# Designing a nanobody against a bacterial DUF4258 domain-containing protein

The target, a DUF4258 domain-containing protein from bacteria: MAVRFHPHAQERMSERGATEDEVKATVQQGEQFAAKFGRTGFRRNFALDGEWRGRHYKTKQVEAYAAQEGTDWLVITVITRFF

The starting nanobody, numbered sequentially along the chain: QVQLQESGGGLVQPGGSLRLSCAASGTFFGDLYVGWYRQAPGKERELVASIDFLGNTEYAESVEGRFTISRDNVKNTLYLQMNSLKPEDTAMYYCRDDYTRSWGQGTQVTVSS

Computed backbone of the complex, before any changes:
């Protein structure tokens, strides 16, 4: 099973502070849920205890929305939330 | 933060048409799902239509074939073209951005003879 990234997802990862390792972990080990348009969502929280854009947060949540391609996942977009 | 402003509602006769607009002020508008919801008095808010950034759409069964959702990524604006309007379409219409989980203030659509 491989995790591939749509160019759109790559841009969002950079903009939103999600690393490739975090997104892969989210797809591989995260909570799976059904998403619209035949996609699958994955969600995982990561300990941050650090700054994002000048503000301190304890947790980074990563959500990945992916399309299944055979045995592989194509990540279409990534969402982050900071707490 | 994203702010959402609906417009285009009004009073229209059955069989008429309206085009609703939802303008967004943020940089993350519509990156996941954006959509139109409606709420008639005494009823729960229901999904009318949604669209993602790739252009995939879904519609409530009650509006399929009559309403068209679209978006303009340059203007950062979501639209709902409503044709063949019926009295049961009377409701407050809201747009929603699923990424920010934000709602607009709503625009009233009233269909009466």
């Amino acid at each position: 099973m491989a995790v591939r990234f749509h160019p759109h997802a790559q841009e969002r990862m950079s903009e939103r502070g999600a690393t490739e390792d975090e997104v892969k972990a989210t797809v591989q080990q995260g909570e799976q849920f059904a998403a619209k348009f035949g996609r699958t969502g994955f969600r995982r929280n990561f300990a941050l205890d650090g700054e994002w854009r000048g503000r301190h947060y304890k947790t980074k949540q990563v959500e990945a929305y992916a399309a299944q391609e055979g045995t592989d996942w194509l990540v279409i977009t990534v969402i982050t939330r900071f707490f | 933060q994203v702010q959402l402003q609906e417009s285009g509602g009004g009073l229209v006769q059955p069989g008429g048409s309206l085009r609703l607009s939802c303008a967004a002020s943020g940089t993350f508008f519509g990156d996941l799902y954006v959509g139109w919801y409606r709420q008639a008095p005494g009823k729960e808010r229901e999904l009318v239509a949604s669209i993602d950034f790739l252009g995939n759409t879904e519609y409530a069964e009650s509006v399929e074939g009559r309403f068209t959702i679209s978006r303009d990524n340059v203007k950062n604006t979501l639209y709902l073209q409503m044709n063949s309007l019926k009295p049961e379409d009377t409701a407050m219409y809201y747009c929603r951005d699923d990424y920010t989980r934000s709602w607009g203030q709503g625009t009233q659509v009233t269909v009466s003879s």

Every structure and binding effect described here is computed, and none is measured.

1. The first candidate combines Asp31Ser in CDR1 with Phe53Leu and Glu58Ile in CDR2. Predicted affinity falls, and the model finds no reliable placement for the binder. In the starting design, Asp31 forms salt bridges with the target's Arg12 and Arg16 and hydrogen bonds with its His8 and Thr77. Phe53 rests on target His8 and Ile76, and Glu58 pairs with target Lys36. Removing two acids from this basic surface is a plausible cause, though the substitutions cannot be judged separately. The starting design remains the running best.

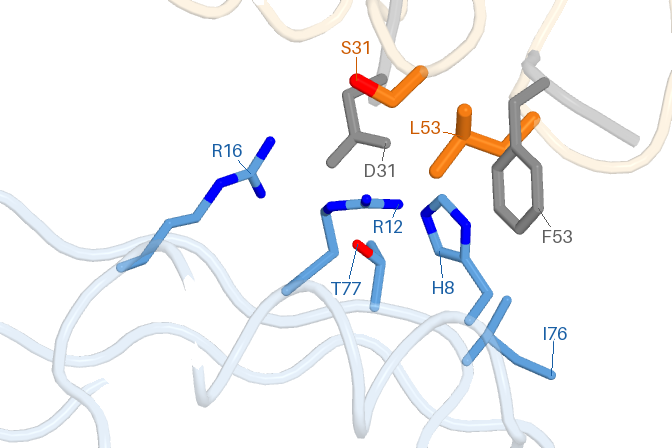
Asp31Ser and Phe53Leu laid onto the earlier pose near target His8, Arg12, Arg16, Ile76 and Thr77, with old side chains gray, new ones orange and target residues blue. Dashes in these pictures mark polar contacts in a single prediction; some don't hold up in repeat predictions, and the text doesn't count them.

2. Phe53Tyr, in CDR2, is predicted to be harmless but brings no gain. The ring, now carrying a hydroxyl, still lies against the target's His8 but leaves its Ile76, and the binder's Leu32 loses contact with target Ile79. These lost contacts seem to cost little. The running best is unchanged.

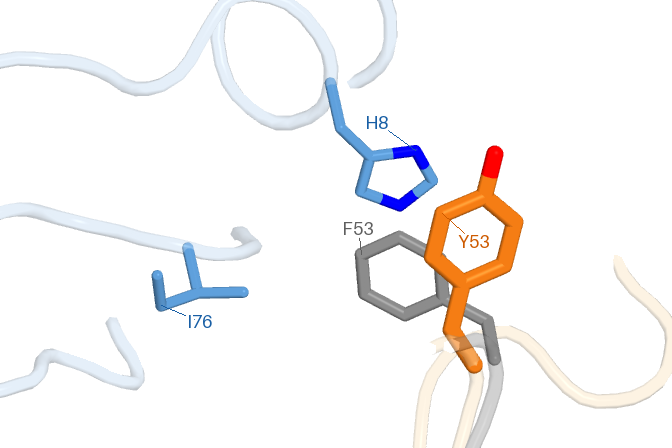
Phe53Tyr beside target His8 and Ile76.

3. With Leu54Ala, also in CDR2, predicted affinity stays about the same. Leucine only grazes the target's Arg39 and Ile76, and alanine still brushes Arg39. A side chain so lightly engaged probably has little to lose by being shortened. The substitution is not kept.

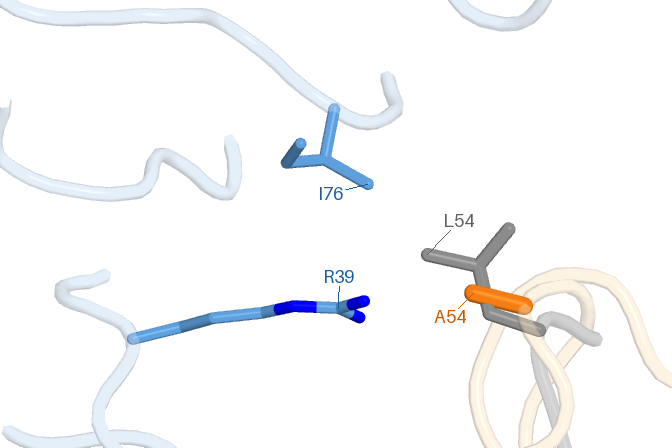
Leu54Ala beside target Arg39 and Ile76.

4. This candidate carries Leu54Gln and Thr57Glu in CDR2 and Tyr99Glu in CDR3. The modelled interface improves, and it becomes the running best. Gln54 gains a hydrogen bond to the target's Arg39, while position 57 stays at the fringe of target Phe37. Where Tyr99 lay against target Arg16 and Ile79, Glu99 keeps the Ile79 contact, forms a salt bridge with Arg16 and makes a backbone hydrogen bond to target Arg81. The binder's Asp31 gives up Arg16 in exchange. Extra acid suits an arginine-rich surface, but no single substitution can take the credit.

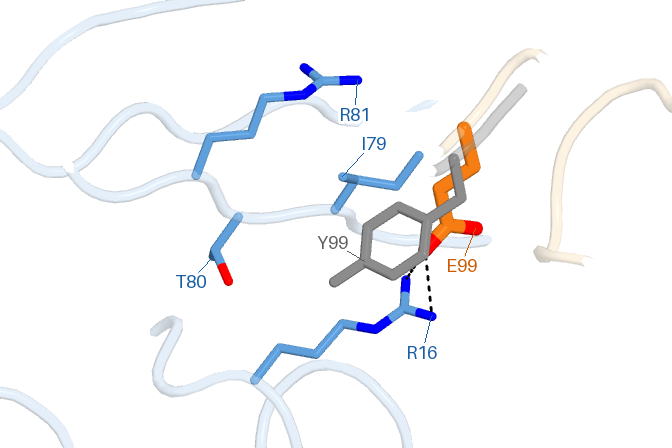
Tyr99Glu among target Arg16, Ile79, Thr80 and Arg81.

5. Leu32His, in CDR1, is predicted to be very harmful, and no convincing complex emerges. Leucine sits against the target's Tyr65 and Ile79, a hydrophobic patch on its strands. Histidine's flat, polar ring probably matches that patch poorly, so Leu32 stays.

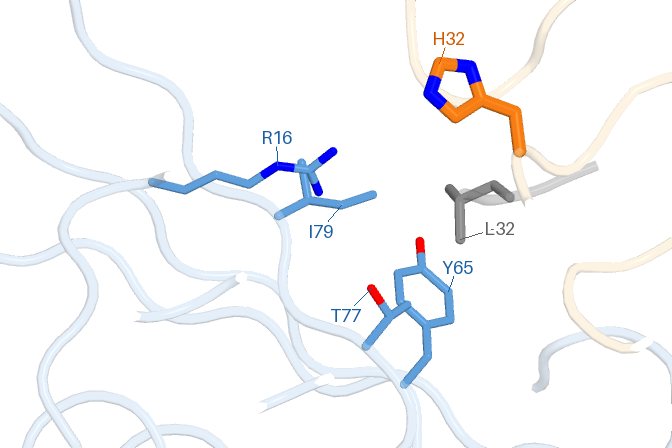
Leu32His laid onto the earlier pose near target Arg16, Tyr65, Thr77 and Ile79.

6. With Tyr33Pro in CDR1, predicted affinity rises sharply, giving a new running best. Proline keeps tyrosine's packing against the target's Lys36 and Phe37 but loses its hydrogen bond to the Lys36 backbone. Target Lys36 then changes partners, leaving the binder's Ser50 and Glu58 for a hydrogen bond with framework Tyr37 and a salt bridge with Asp98 in CDR3. The binder's Arg101 also pairs with target Glu63. The smaller residue may make room for this rearrangement, and proline may also stiffen the loop.

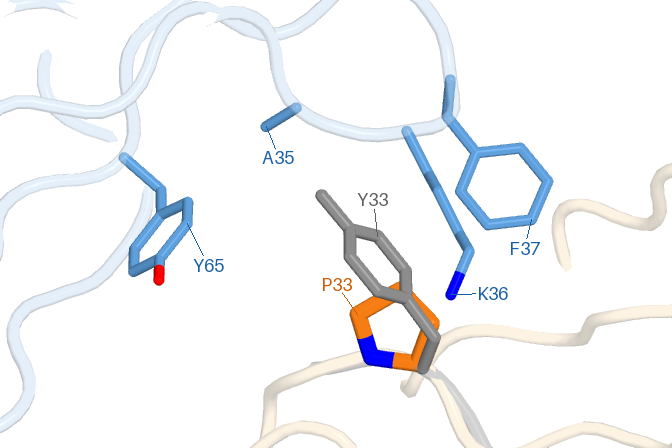
Tyr33Pro beside target Ala35, Lys36, Phe37 and Tyr65.

7. Phe53Glu and Gln54Leu in CDR2 come together with Thr100Ser in CDR3. This candidate is expected to be a much weaker binder and is set aside. Glu53 gains a salt bridge to the target's Arg39 but gives up the ring's packing on its His8 and Ile76. Leu54 loses glutamine's hydrogen bond to that arginine, and neither residue at position 100 holds a lasting contact. The binder's Ser50 and Glu58 pick up contacts with target Phe37. The lost packing may outweigh these gains, though the cause is not isolated.

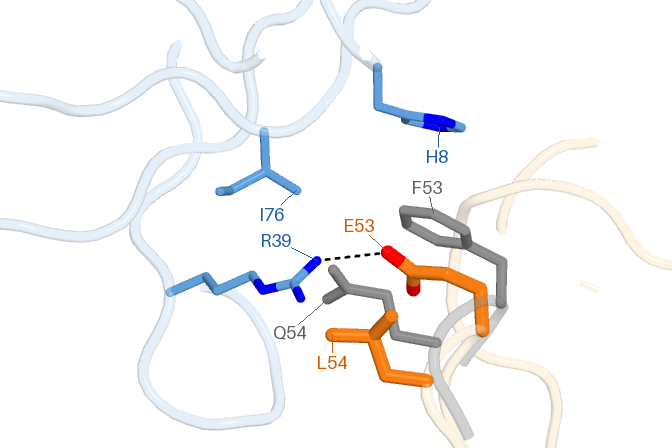
Phe53Glu and Gln54Leu near target His8, Arg39 and Ile76.

8. Phe29Ile, in CDR1, makes the nanobody far less likely to bind, by the model, which cannot settle on a pose. Phe29 has no steady contact with the target, so the contacts do not explain this, although an effect on loop shape is possible. The running best is still candidate 6.

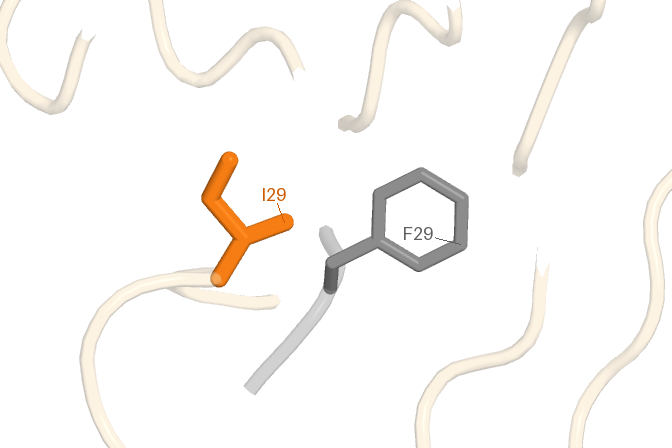
Phe29Ile, with no target residue close enough to draw.

9. Here Phe29Ile is combined with Phe53Glu and Gln54Leu. Predicted affinity rises, and this candidate takes over as the running best. Glu53 again pairs with the target's Arg39, but now also lies against its His8, Ile76 and Thr77. Leu54 trades glutamine's hydrogen bond for packing on target His6 and Ile76. Ile29 stays off the target, yet its neighbours shift: Phe28 meets target Arg12, and Asp31 regains target Arg16, packs less on target His8 and now bonds to target Thr77 through the backbone. All three substitutions appeared in candidates 7 or 8, so their value evidently depends on context.

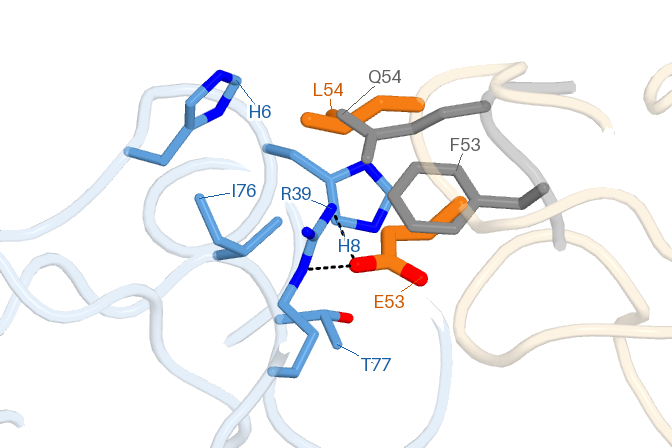
Phe53Glu and Gln54Leu among target His6, His8, Arg39, Ile76 and Thr77.

10. Glu53Phe restores the original CDR2 residue, and the modelled interface deteriorates markedly. Phenylalanine still covers the target's His8 and Ile76, but loses the Thr77 contact and cannot form the salt bridge with Arg39. The CDR1 shifts seen in candidate 9 also reverse. This single substitution shows that Glu53 matters in the present setting, probably because it offers charge pairing and packing together. Glu53 is retained.

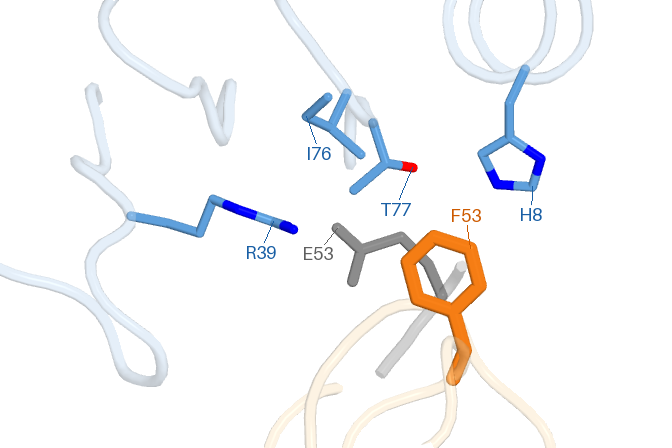
Glu53Phe near target His8, Arg39, Ile76 and Thr77.

11. A large fall in predicted affinity follows Leu32Met in CDR1. Methionine keeps leucine's contacts with the target's Tyr65 and Ile79 and reaches its Thr77, while a salt bridge between binder Arg101 and target Glu63 reappears. However, the binder's Phe28 leaves target Arg12, and its Asp31 loses the hydrogen bond to target His8. The longer chain may unsettle the loop, which suggests that being hydrophobic is not enough here. The substitution is dropped.

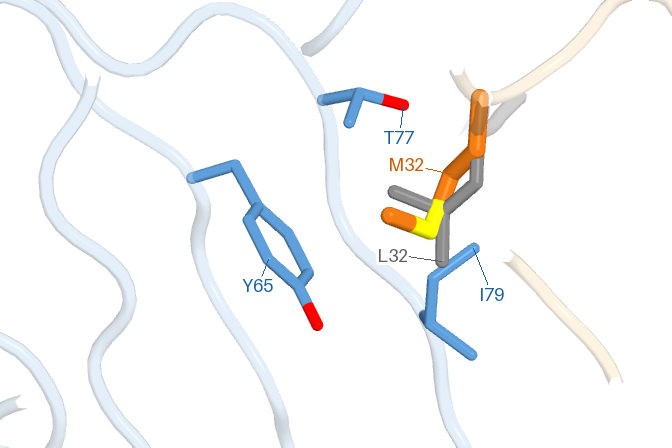
Leu32Met against target Tyr65, Thr77 and Ile79.

12. Leu32Trp is expected to give a far weaker binder, and the model yields no dependable pose. The indole is probably too bulky for the space leucine fills against the target's Tyr65 and Ile79. Together with histidine and methionine, it points to a site that is selective about shape. Candidate 9 remains the running best.

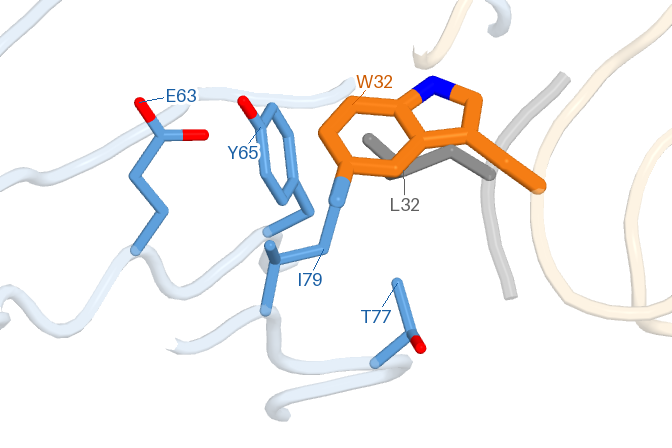
Leu32Trp near target Glu63, Tyr65, Thr77 and Ile79.

13. This candidate introduces Phe28Ile and Leu32Ile in CDR1 and Leu54Ile in CDR2. By the model it is much less likely to bind, with no well-defined complex. The original residues all pack on the target: Phe28 on Arg12, Leu32 on Tyr65 and Ile79, and Leu54 on His6 and Ile76. Isoleucine is also hydrophobic, but it branches next to the backbone and may fit one or more of these sites badly. None of the three is kept.

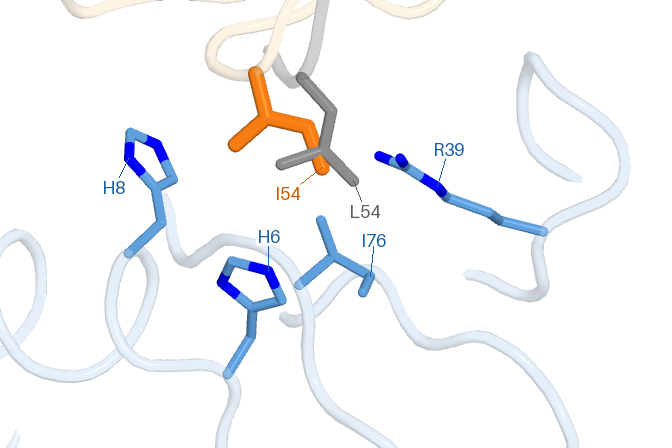
Leu54Ile near target His6, His8, Arg39 and Ile76.

14. Thr100Ser, in CDR3, is predicted to be helpful and joins the running best. Neither threonine nor serine makes a lasting contact with the target, so the contacts offer no explanation. The same substitution was part of candidate 7, a reminder that a group's outcome says little about each member.

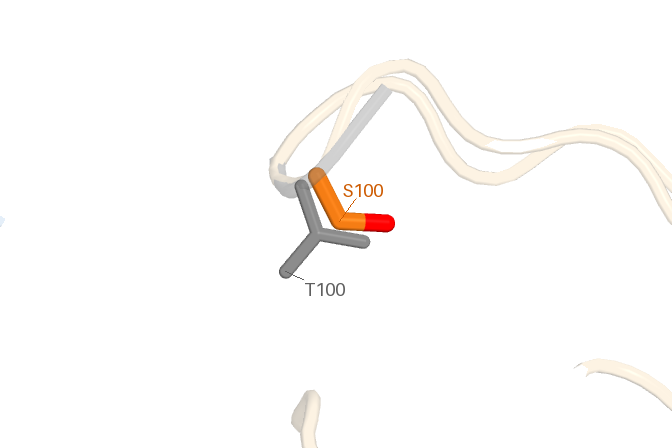
Thr100Ser, with no target residue within drawing range.

15. With Phe28Lys in CDR1, the modelled interface deteriorates severely. The phenyl ring lay against the target's Arg12, whereas lysine finds no steady partner. The binder's Asp31 also loses its hydrogen bond to target His8 and its packing on target Arg16. An aromatic ring can pack well on arginine, while a positive charge is probably repelled by this helix. Phe28 stays.

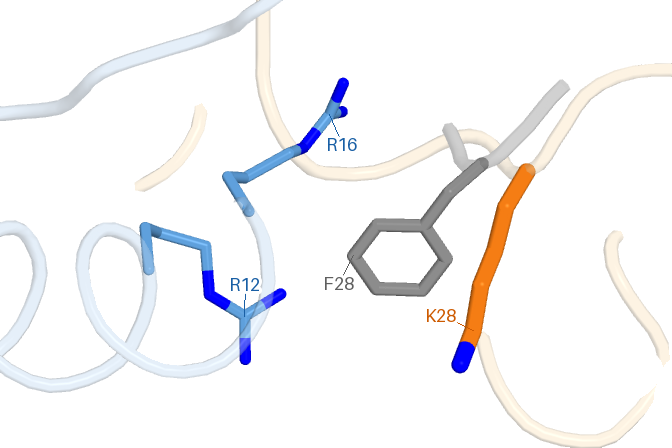
Phe28Lys near target Arg12 and Arg16.

16. Asp52Asn, in CDR2, lowers predicted affinity steeply. Asparagine is nearly the same size and keeps the contact with the target's Phe37, but the salt bridge to target Arg39 disappears. With so little else altered, the negative charge is very likely what counts, even with the binder's Glu53 serving the same arginine. Asp52 is retained.

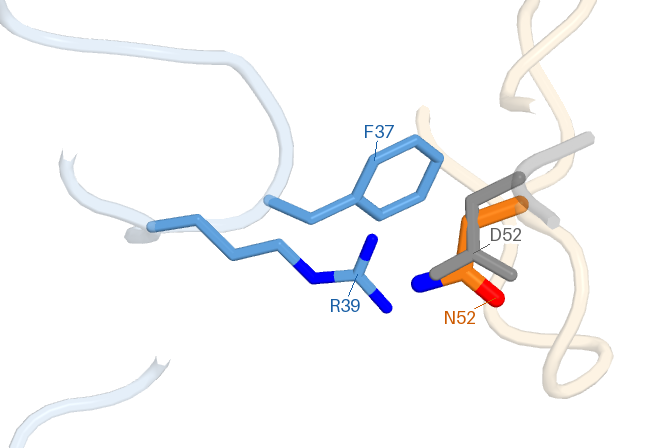
Asp52Asn beside target Phe37 and Arg39.

17. Ser50Ile and Glu58Tyr in CDR2 are combined with Glu99Gln in CDR3. The set is predicted to be highly harmful, and the binder can no longer be placed reliably. Ser50 and Glu58 both bordered the target's Phe37, where larger residues may crowd it. Gln99 lacks the charge with which glutamate paired with target Arg16. Either effect could contribute, and the running best stays at candidate 14.

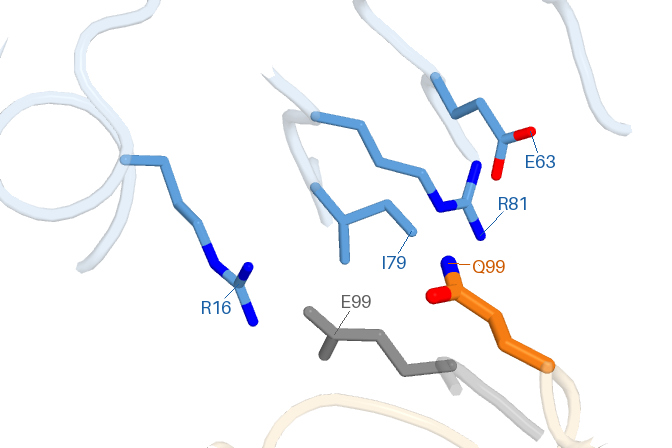
Glu99Gln laid onto the earlier pose near target Arg16, Glu63, Ile79 and Arg81.

18. After Ser50Tyr alone, in CDR2, the nanobody is expected to be a much weaker binder, again without a trustworthy pose. Serine fits close against the target's Phe37, and there is probably no room for a ring. Crowding would also fit the isoleucine in candidate 17. The substitution is not carried forward.

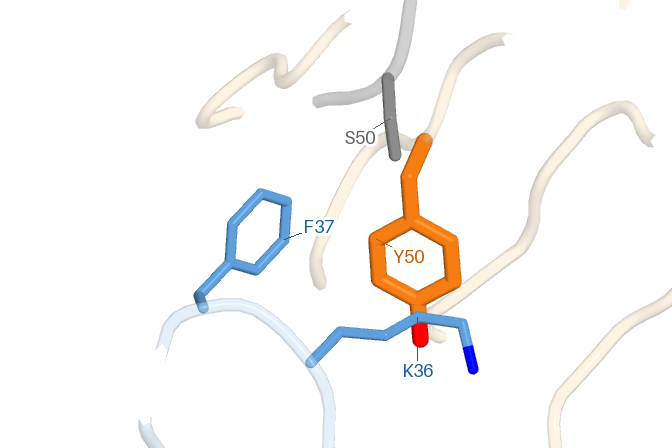
Ser50Tyr near target Lys36 and Phe37.

The best design overall is candidate 14, which carries Phe29Ile, Tyr33Pro, Phe53Glu, Thr57Glu, Tyr99Glu and Thr100Ser, with position 54 back at leucine. Its modelled interface is well defined, and its predicted affinity is far above that of the start.

Its sequence is: QVQLQESGGGLVQPGGSLRLSCAASGTFIGDLPVGWYRQAPGKERELVASIDELGNEEYAESVEGRFTISRDNVKNTLYLQMNSLKPEDTAMYYCRDDESRSWGQGTQVTVSS

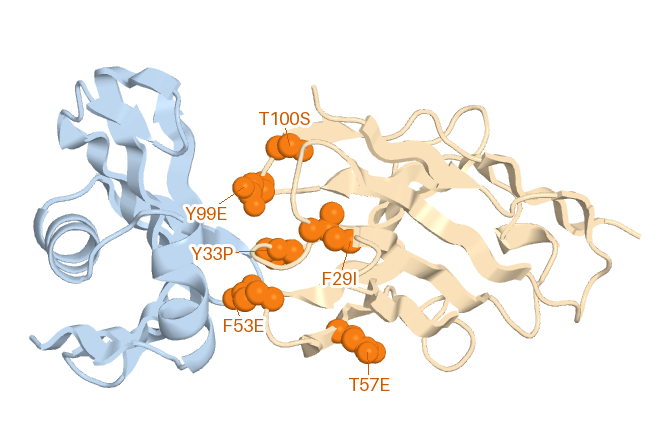
The final complex, with the target pale blue, the binder pale orange and side chains that differ from the start shown as orange spheres.

For this target, the predictions favor acidic side chains facing its basic residues. Binder Asp52 and Glu53 pair with target Arg39, and single substitutions support both. Binder Asp31 engages target Arg12 and Arg16, Glu99 shares Arg16, and Asp98 joins framework Tyr37 in holding target Lys36, although these roles are not tested individually.

Between the charges, the predictions favor closely fitted packing: an aromatic residue at 28 against target Arg12, leucine at 32 on target Tyr65 and Ile79, proline at 33 on target Lys36 and Phe37, and a small residue at 50 beside that same phenylalanine. Leu54 covers target His6, His8 and Ile76 in the final model, though this position tolerates alanine in the starting design. Ile29 and Ser100 make no steady contact and appear to be useful only in the right context.

The changes to avoid, by the model, are neutralizing the acids at target Arg39, placing a positive charge near target Arg12 and Arg16, adding bulk at binder position 50, and replacing Leu32, even with another hydrophobic residue.